# Editing a nanobody against a DUF5339 protein

The target was a DUF5339 domain-containing protein from Morganellaceae, possibly a single domain of it. The site was a mostly helical surface combining hydrophobic side chains with polar and acidic ones. The binder was a 126-residue nanobody, numbered sequentially rather than by an antibody scheme. All structures and binding outcomes here were computed, and none was measured.

Target sequence: MKRLLLAFCLTPVLAMAENAPLNISELANDYCEITGQTLSEAYSTNKTNSELTQATIAKLKSENVDLKQLETLESDLRQNLATAIDAIRSNKSNFANEADFQKSLNDSISACKLQTELLLNKS

Starting nanobody: EVQLQASGGGLVQAGGSLRLSCAASGRTFSRYTMAWFRQAPGKEREFVTAIFPNGVGTSYTDSVKGRFTISRDNAKNTVYLEMNSLKPEDTAVYYCATSKRRIVLFPLIEVGYDYWGQGTQVTVSS

The predicted pose of the binder on its target:
């Protein structure tokens, strides 16, 4: 019984993966929130650019965020994150205070999710 | 080489309207986010609005909601900003921007964008 379920689970898993709009929403949510947290930490902590970038990539992998579905190379994402971390730290004066930064970042995370879902749902 | 040309700025009285254009070249931009930022004298450059791929999704900063409308014409590779009920506080240089990436991680923050137009001056008199 359980061995037959495992065989059927493998087969249904292949059939399941292709039609789940929810998987697109989870992918967009995780990608945008995990990378958004990186900028939050860039603003609020003294962690190095390398520490933040490596932790972000590790977190994306642990949450099974498939960069290929996002049309993103890991090397390109690393460069994007490194540039964004440096820019936030060099331009903290663009924000009145941490609360102002966090509001702007949260709004941007929401926009990232919307944009990513629109892109992945195809034209 | 991606290039952006913003135009349509000028002097307008408070309560008036203006339409900005941003012509993009060097690629087909229909699958890219386009954004407008503005910089008032003595202030930092701030997000105004973005239009996401295929023109379905938009985002606006709170101070312009209901007054400004972003749109795009993919056949012309051009993005527009219709500005209505203009206020003196809207006086700024307006910049259009786009990313080299199709998914912009930080679409409401300057760091999300790689290509910038020269800007067009909008002056709203009282």
């Amino acid at each position: 019984m359980k061995r037959l379920l495992l065989a059927f689970c493998l087969t249904p898993v292949l059939a399941m993966a292709e039609n789940a709009p929810l998987n697109i929403s989870e992918l967009a949510n995780d990608y945008c929130e995990i990378t958004g947290q990186t900028l939050s930490e860039a603003y609020s902590t003294n962690k190095t650019n390398s520490e933040l970038t490596q932790a972000t990539i590790a977190k994306l992998k642990s949450e099974n965020v498939d960069l290929k579905q996002l049309e993103t190379l890991e090397s390109d994402l690393r460069q994007n994150l490194a540039t964004a971390i440096d820019a936030i730290r060099s331009n903290k004066s663009n924000f009145a205070n941490e609360a102002d930064f966090q509001k702007s970042l949260n709004d941007s995370i929401s926009a990232c999710k919307l944009q990513t879902e629109l892109l992945l749902n195809k034209s | 080489e991606v290039q952006l040309q913003a135009s349509g700025g000028g002097l307008v009285q408070a309560g008036g309207s203006l339409r900005l254009s941003c012509a993009a070249s060097g690629r087909t931009f229909s699958r890219y986010t386009m954004a407008w930022f503005r910089q008032a004298p003595g202030k930092e450059r701030e997000f105004v609005t973005a239009i996401f791929p295929n023109g379905v999704g938009t985002s606006y900063t709170d101070s312009v909601k209901g007054r400004f409308t972003i749109s795009r014409d993919n056949a012309k590779n051009t993005v527009y900003l219709e500005m209505n009920s203009l206020k003196p506080e809207d006086t700024a240089v307006y910049y259009c921007a786009t990313s080299k990436r199709r998914i912009v991680l930080f679409p409401l923050i300057e760091v999300g964008y790689d290509y910038w137009g020269q800007g067009t001056q909008v002056t709203v008199s009282s």

The starting design, which was the first lead, bound mainly through CDR3 in the model. Binder residues 103 to 109 lay across the target's helices, while Arg101 and Arg102 formed salt bridges with target Asp76 and Glu71. CDR2 rested against the target's last helix.

## Round 1

The call for Thr33Ile in CDR1, with Pro107Asp and Leu108Ile in CDR3, was that predicted binding went up. The pose shifted. Asp107 traded proline's packing on target Ser108, Ala111 and Cys112 for a hydrogen bond to Ser108. Ile108 moved to target Phe95, giving up leucine's contacts around target Ser108, and Ile33 only grazed target Gln115, as threonine had. The gain could not be assigned to one edit, and all three entered the current lead.

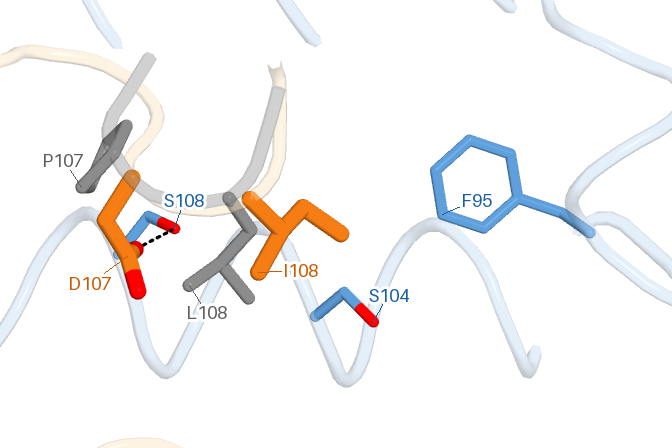
Leu108Ile and Pro107Asp near target Phe95, Ser104 and Ser108, with the old binder overlaid on the new pose, old side chains gray, new ones orange and target residues blue. Only one of the repeated predictions is pictured each time, with dashes for its possible hydrogen bonds; the description keeps to bonds found in a majority of the models.

## Round 2

Arg101Leu, in CDR3, probably impaired binding severely. In the current lead, arginine packed on target Asn80, while leucine touched both Asn80 and Asp76. Removing a positive charge near the acidic Asp76 may have been costly, although this lead showed no salt bridge there. Arginine stayed.

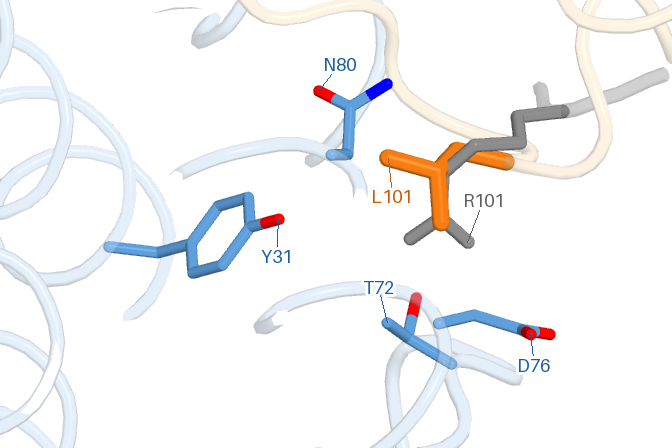
Arg101Leu with target Tyr31, Thr72, Asp76 and Asn80.

## Round 3

In the presence of Ile33Leu, modelled binding appeared diminished. Isoleucine had brushed target Gln115, whereas leucine made no consistent contact. So small a difference did little to explain the loss, and the edit was dropped.

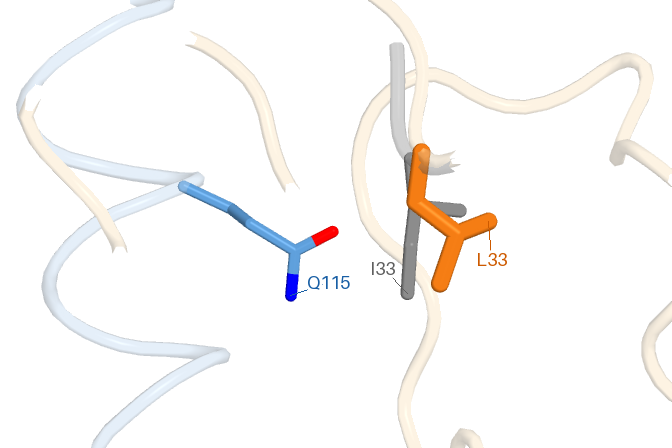
Ile33Leu beside target Gln115.

## Round 4

The predicted outcome of Phe106Gln, in CDR3, was a greatly destabilized complex. Phenylalanine had sat among target Leu39, Ile88, Phe101, Ser104, Leu105 and Ser108, and the variant could not be placed reliably. A polar amide was probably a poor filling for this largely hydrophobic pocket. The lead was unchanged.

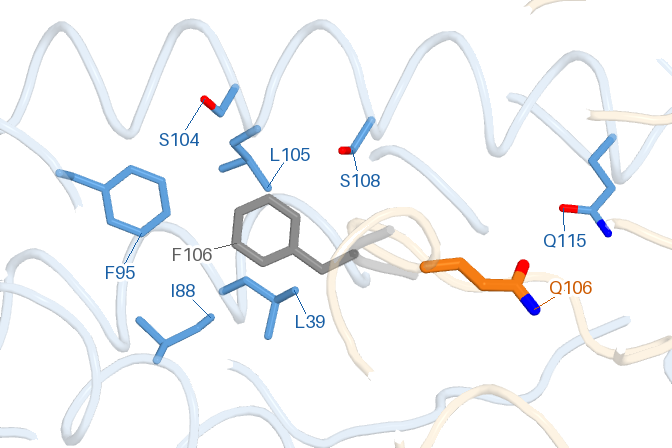
Phe106Gln with target Leu39, Ile88, Phe95, Ser104, Leu105 and Ser108.

## Round 5

As a result of Asn54Phe, in CDR2, predicted affinity decreased sharply. Asparagine had packed on target Leu118. A ring might seem a natural partner for leucine, yet no dependable pose emerged. Its bulk may have disturbed the loop, but no contacts were available to confirm this. Asparagine was kept.

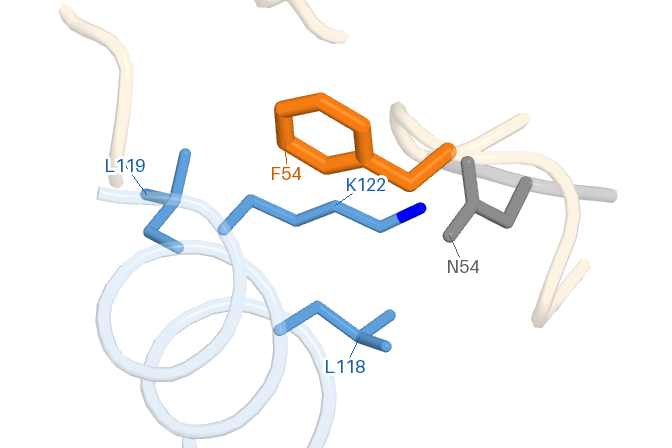
Asn54Phe near target Leu118, Leu119 and Lys122.

## Round 6

For the CDR3 edits Arg101Ile, Ile103Val, Phe106Ser and Val111Ala, the computed call was that binding went far down. The original residues had touched target Asn80 (Arg101), Tyr31, Gln115, Thr116 and Leu119 (Ile103), the hydrophobic pocket (Phe106), and Thr83 and Ala87 (Val111). The variant's placement was uncertain. Shrinking three packing side chains while removing a charge plausibly left too little to hold the loop, and the set was discarded.

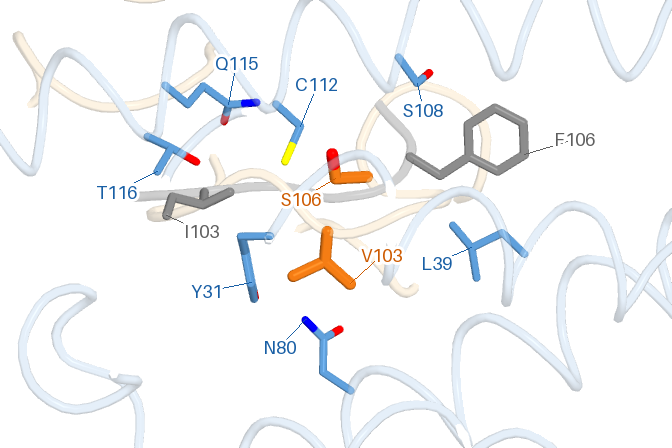
Ile103Val and Phe106Ser overlaid on the earlier design's pose, with target Tyr31, Leu39, Ser108, Gln115 and Thr116.

## Round 7

Pro53Leu, in CDR2, probably made little difference to binding. Proline had touched target Leu118, and leucine also reached Gln115 and Leu119. The broader packing brought no clear predicted benefit, so the lead kept proline.

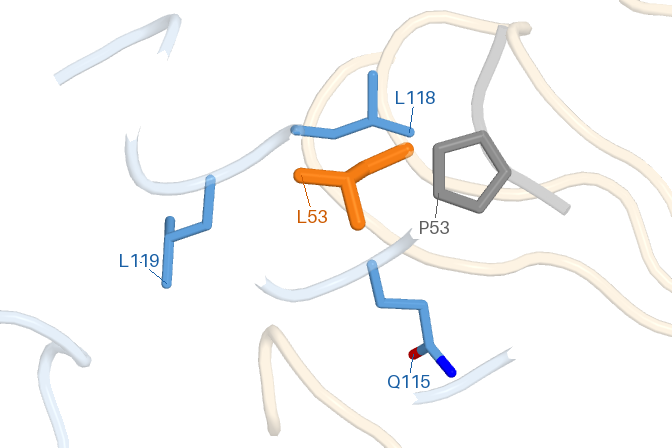
Pro53Leu against target Gln115, Leu118 and Leu119.

## Round 8

With Ile103Leu present in CDR3, predicted binding appeared greatly diminished. Leucine kept target Gln115, Thr116 and Leu119 but exchanged Tyr31 for Leu70. Next door, binder Val104 lost its backbone hydrogen bond to Gln115. Moving the side-chain branch outward may have unseated this stretch of the loop. Isoleucine remained.

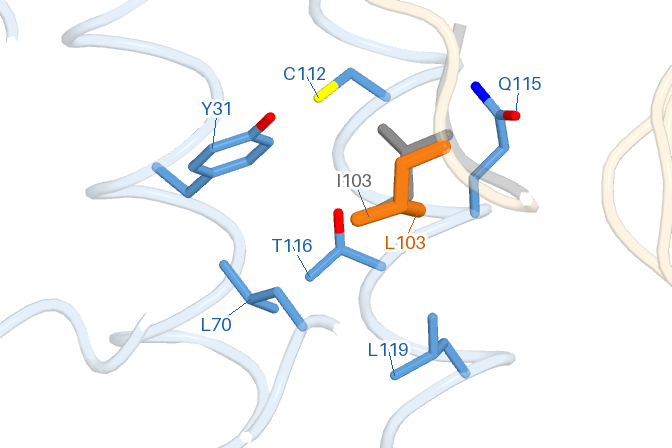
Ile103Leu among target Tyr31, Leu70, Gln115, Thr116 and Leu119.

## Round 9

Together, Arg31Ser in CDR1 and Arg101Ile and Val111Ser in CDR3 were predicted to destabilize the complex severely. Arg31 had hydrogen-bonded to the backbone of target Ser123, Arg101 had packed on Asn80, and Val111 on Thr83 and Ala87. The model found no trustworthy arrangement. Losing Arg101 echoed round 2, but the three effects could not be separated, and none of the edits was kept.

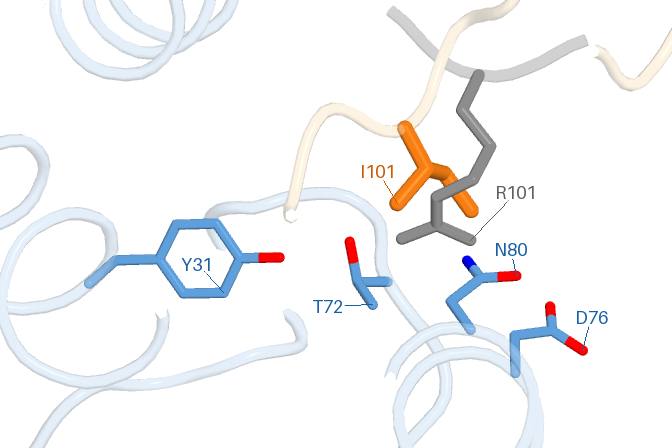
Arg101Ile with target Tyr31, Thr72, Asp76 and Asn80.

## Round 10

Following Phe106Tyr, computed affinity fell steeply. Phenylalanine's packing around target Leu39 and Leu105 gave way to an unreliable pose. Tyrosine adds only a hydroxyl, which suggested that the pocket lacked either room or a hydrogen-bond partner for it. The current lead stood.

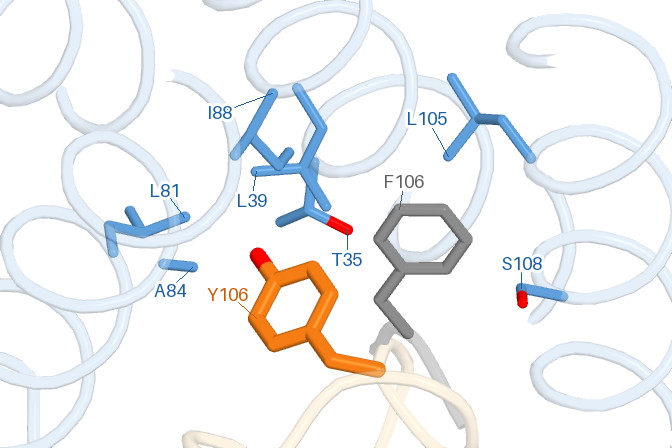
Phe106Tyr with target Thr35, Leu39, Leu81, Ala84, Ile88 and Leu105.

## Round 11

The call for Phe106Asp was that modelled binding dropped a long way. The ring's pocket contacts had no credible replacement, as the variant's position was uncertain. Burying a short, charged side chain among target Leu39, Ile88 and Leu105 would likely be expensive. The edit was rejected.

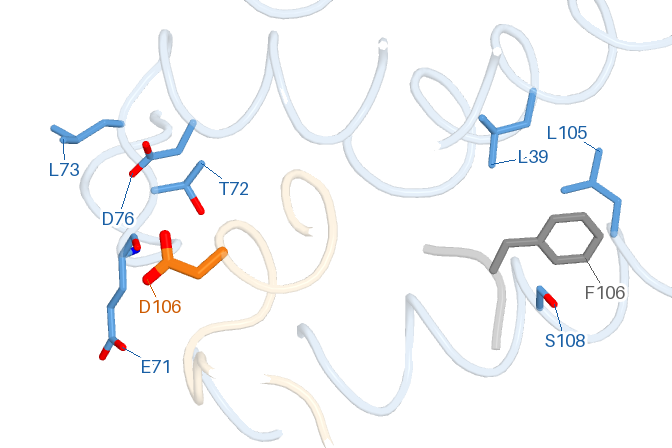
Phe106Asp overlaid on the earlier design's pose, with target Leu39, Glu71, Asp76, Leu105 and Ser108.

## Round 12

Phe52Tyr in CDR2, with Ile103Thr, Asp107Pro and Ile108Val in CDR3, probably impaired binding badly. Tyr52 kept target Ala111 but lost Gln115. Thr103 touched Cys112 and Gln115, losing Tyr31, Thr116 and Leu119. Pro107 packed on target Ser108 in place of a hydrogen bond, and Val108 only skimmed Phe95 and Ser104. Thinner hydrophobic packing was a plausible cause, though no single edit could be blamed. The lead did not change.

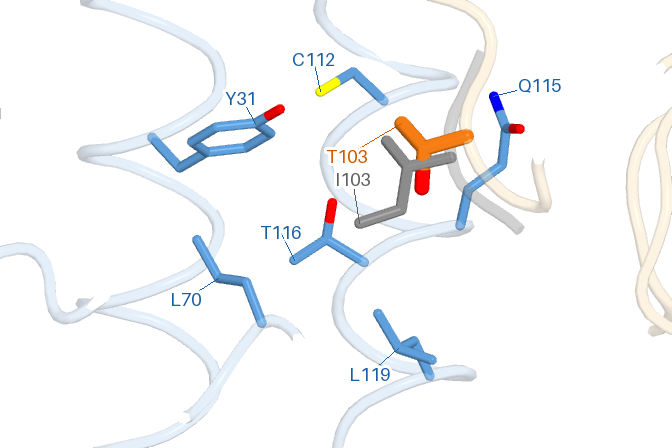
Ile103Thr among target Tyr31, Leu70, Cys112, Gln115, Thr116 and Leu119.

## Round 13

In the presence of Ile33Thr, which restored the starting residue, predicted binding appeared enhanced. Where isoleucine had grazed target Gln115, threonine formed a hydrogen bond with it, and binder Lys100 gained a salt bridge to target Asp76. A small hydroxyl-bearing side chain seemed to suit the glutamine better than isoleucine or leucine did. This also suggested that round 1 had owed its gain to the CDR3 edits. Thr33 joined the current lead.

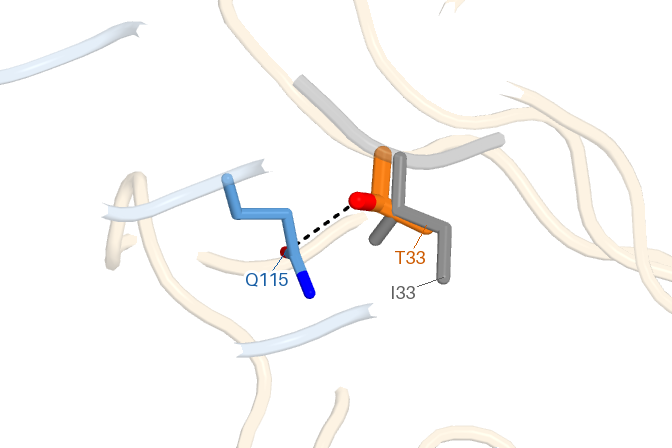
Ile33Thr beside target Gln115.

## Round 14

The computed outcome of Val104Ile, Phe106Val, Asp107Phe and Ile108Gln, all in CDR3, was a much less stable complex. Ile104 preserved the backbone hydrogen bond to target Gln115, but Val106 only brushed Leu39, Ala84 and Ser108. Phe107 replaced a hydrogen bond with packing on target Asp107, Ser108 and Ala111. Gln108 left Phe95 to hydrogen-bond with target Ser104 and Ser108, and binder Lys100 lost its salt bridge. The new contacts apparently could not make up for a largely vacated pocket, and the set was dropped.

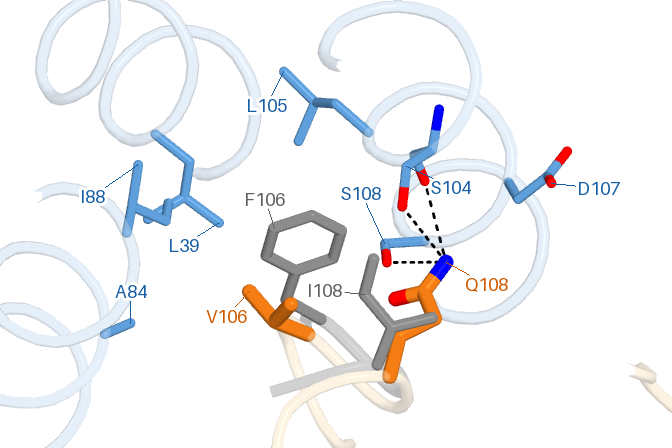
Phe106Val and Ile108Gln with target Leu39, Ala84, Ile88, Ser104, Asp107 and Ser108.

## Round 15

As a result of Val104Ile, Phe106Val, Asp107Pro and Ile109Phe, all in CDR3, predicted affinity increased. The pose shifted. Ile104 kept the backbone bond to target Gln115, and Val106 again made only glancing contact. This time Phe109, replacing an isoleucine that had touched Ala84, packed on target Phe95, Phe101, Ser104, Leu105 and Ser108, covering much of Phe106's former ground. Pro107 exchanged aspartate's hydrogen bond for packing on Ser108, Ala111 and Cys112, and binder Arg31 gained a salt bridge to target Glu71.

The contrast with round 14 suggested that the pocket could take its ring from another loop position, although Ile109Phe was never tested alone. All four edits entered the current lead.

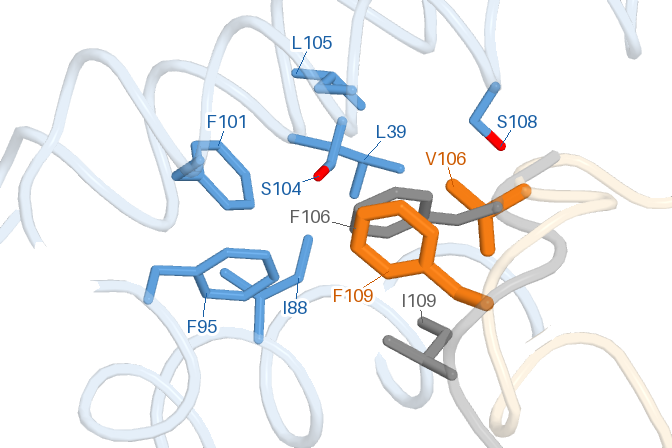
Phe106Val and Ile109Phe with target Leu39, Ile88, Phe95, Phe101, Ser104, Leu105 and Ser108.

## Round 16

For Arg31Leu in CDR1, with Arg102Thr, Ile103Asn and Ile108Tyr in CDR3, the prediction was that binding went sharply down. Both arginines had formed salt bridges with target Glu71. Ile103 had packed on Tyr31, Leu70 and Leu119, and Ile108 on target Asp107 and Ser108. No reliable pose remained, plausibly because charge pairing and hydrophobic packing were removed together. The edits were not kept.

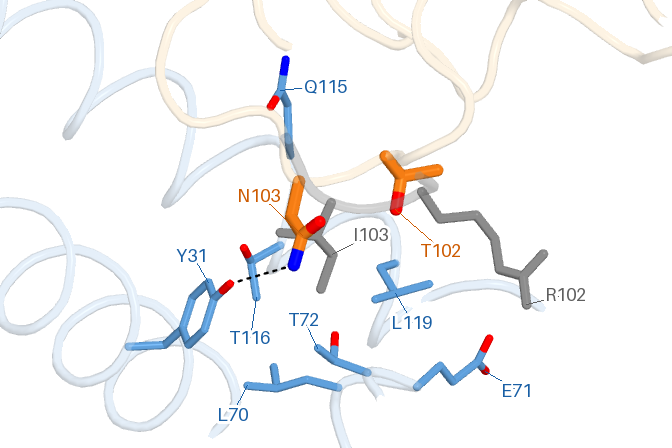
Ile103Asn and Arg102Thr with target Tyr31, Leu70, Glu71, Gln115 and Leu119.

## Round 17

Phe52Leu and Pro53Trp in CDR2, with Ile104Val and Ile108Pro in CDR3, probably weakened binding greatly. Phe52 and Pro53 had lain along the target's last helix, while the backbones of Ile104 and Ile108 had hydrogen-bonded to target Gln115 and Ser108. The variant could not be positioned with confidence. Proline lacks a backbone NH and tryptophan is bulky, so either might have disrupted the fit. The lead was retained.

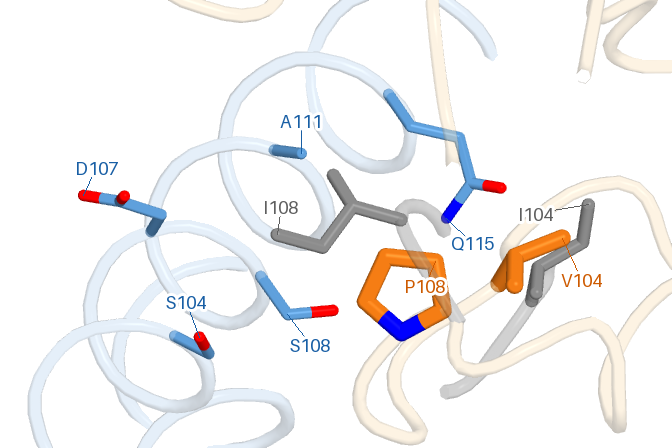
Ile108Pro and Ile104Val overlaid on the earlier design's pose, with target Ser104, Asp107, Ser108, Ala111 and Gln115.

## Round 18

With Phe52Leu alone, modelled binding appeared diminished. Leucine kept target Ala111, Leu114 and Gln115 but no longer reached Leu118, and binder Arg31 lost its salt bridge to Glu71. The larger ring seemed better able to span this helix face, and phenylalanine stayed. The loss was milder than in round 17, implying that the other edits there had added to the damage.

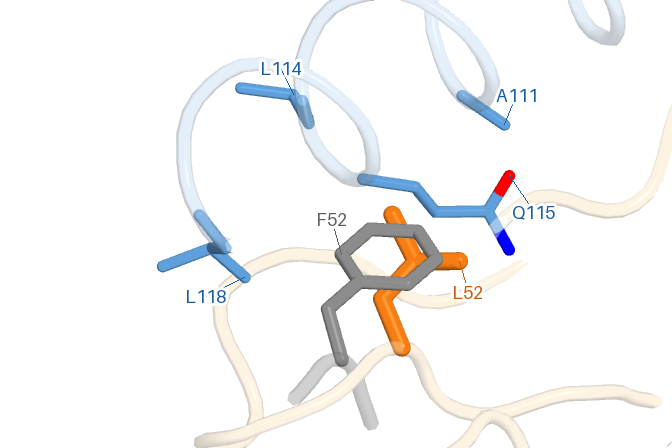
Phe52Leu against target Ala111, Leu114, Gln115 and Leu118.

## The final design

The best design came from round 15 and differed from the start by Val104Ile, Phe106Val, Leu108Ile and Ile109Phe. It was predicted to bind far better than the starting nanobody, with a confidently modelled interface.

Final nanobody: EVQLQASGGGLVQAGGSLRLSCAASGRTFSRYTMAWFRQAPGKEREFVTAIFPNGVGTSYTDSVKGRFTISRDNAKNTVYLEMNSLKPEDTAVYYCATSKRRIILVPIFEVGYDYWGQGTQVTVSS

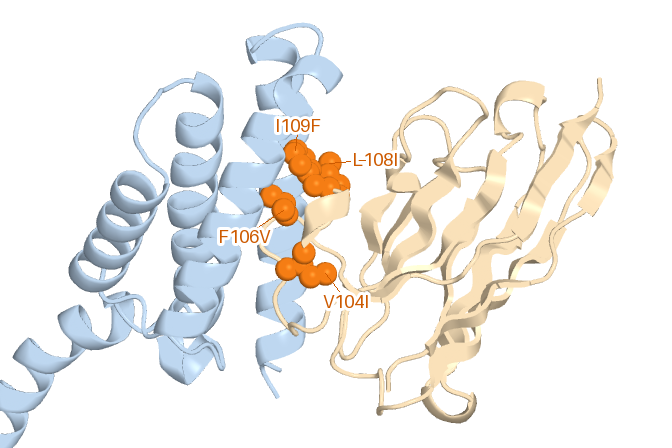
The whole final complex, with the target pale blue, the binder pale orange and side chains that differ from the start as orange spheres.

## What this target wants from a binder

The predictions favored a phenylalanine against target Phe101 and Leu105, supplied from binder position 106 or, in the final design, 109. They also favored isoleucine at binder 103, beside target Tyr31 and Leu119, and phenylalanine at binder 52, along the last helix. Binder Leu105, Pro107, Ile108 and Val111 completed the packing, though their individual contributions were not isolated.

Around this core, the preferred design placed Arg101 by target Asp76, and Arg31 and Arg102 by target Glu71, with only Arg101 tested singly. Target Gln115 took hydrogen bonds from binder Thr33 and the backbone of residue 104.

The predictions argued against polar or charged groups in the hydrophobic pocket, even tyrosine's hydroxyl, and against removing its ring without supplying another. They also disfavored leucine at binder positions 33, 52, 101 and 103, and phenylalanine at 54. Extra hydrophobic contact, as at binder 53, did not by itself improve predicted binding.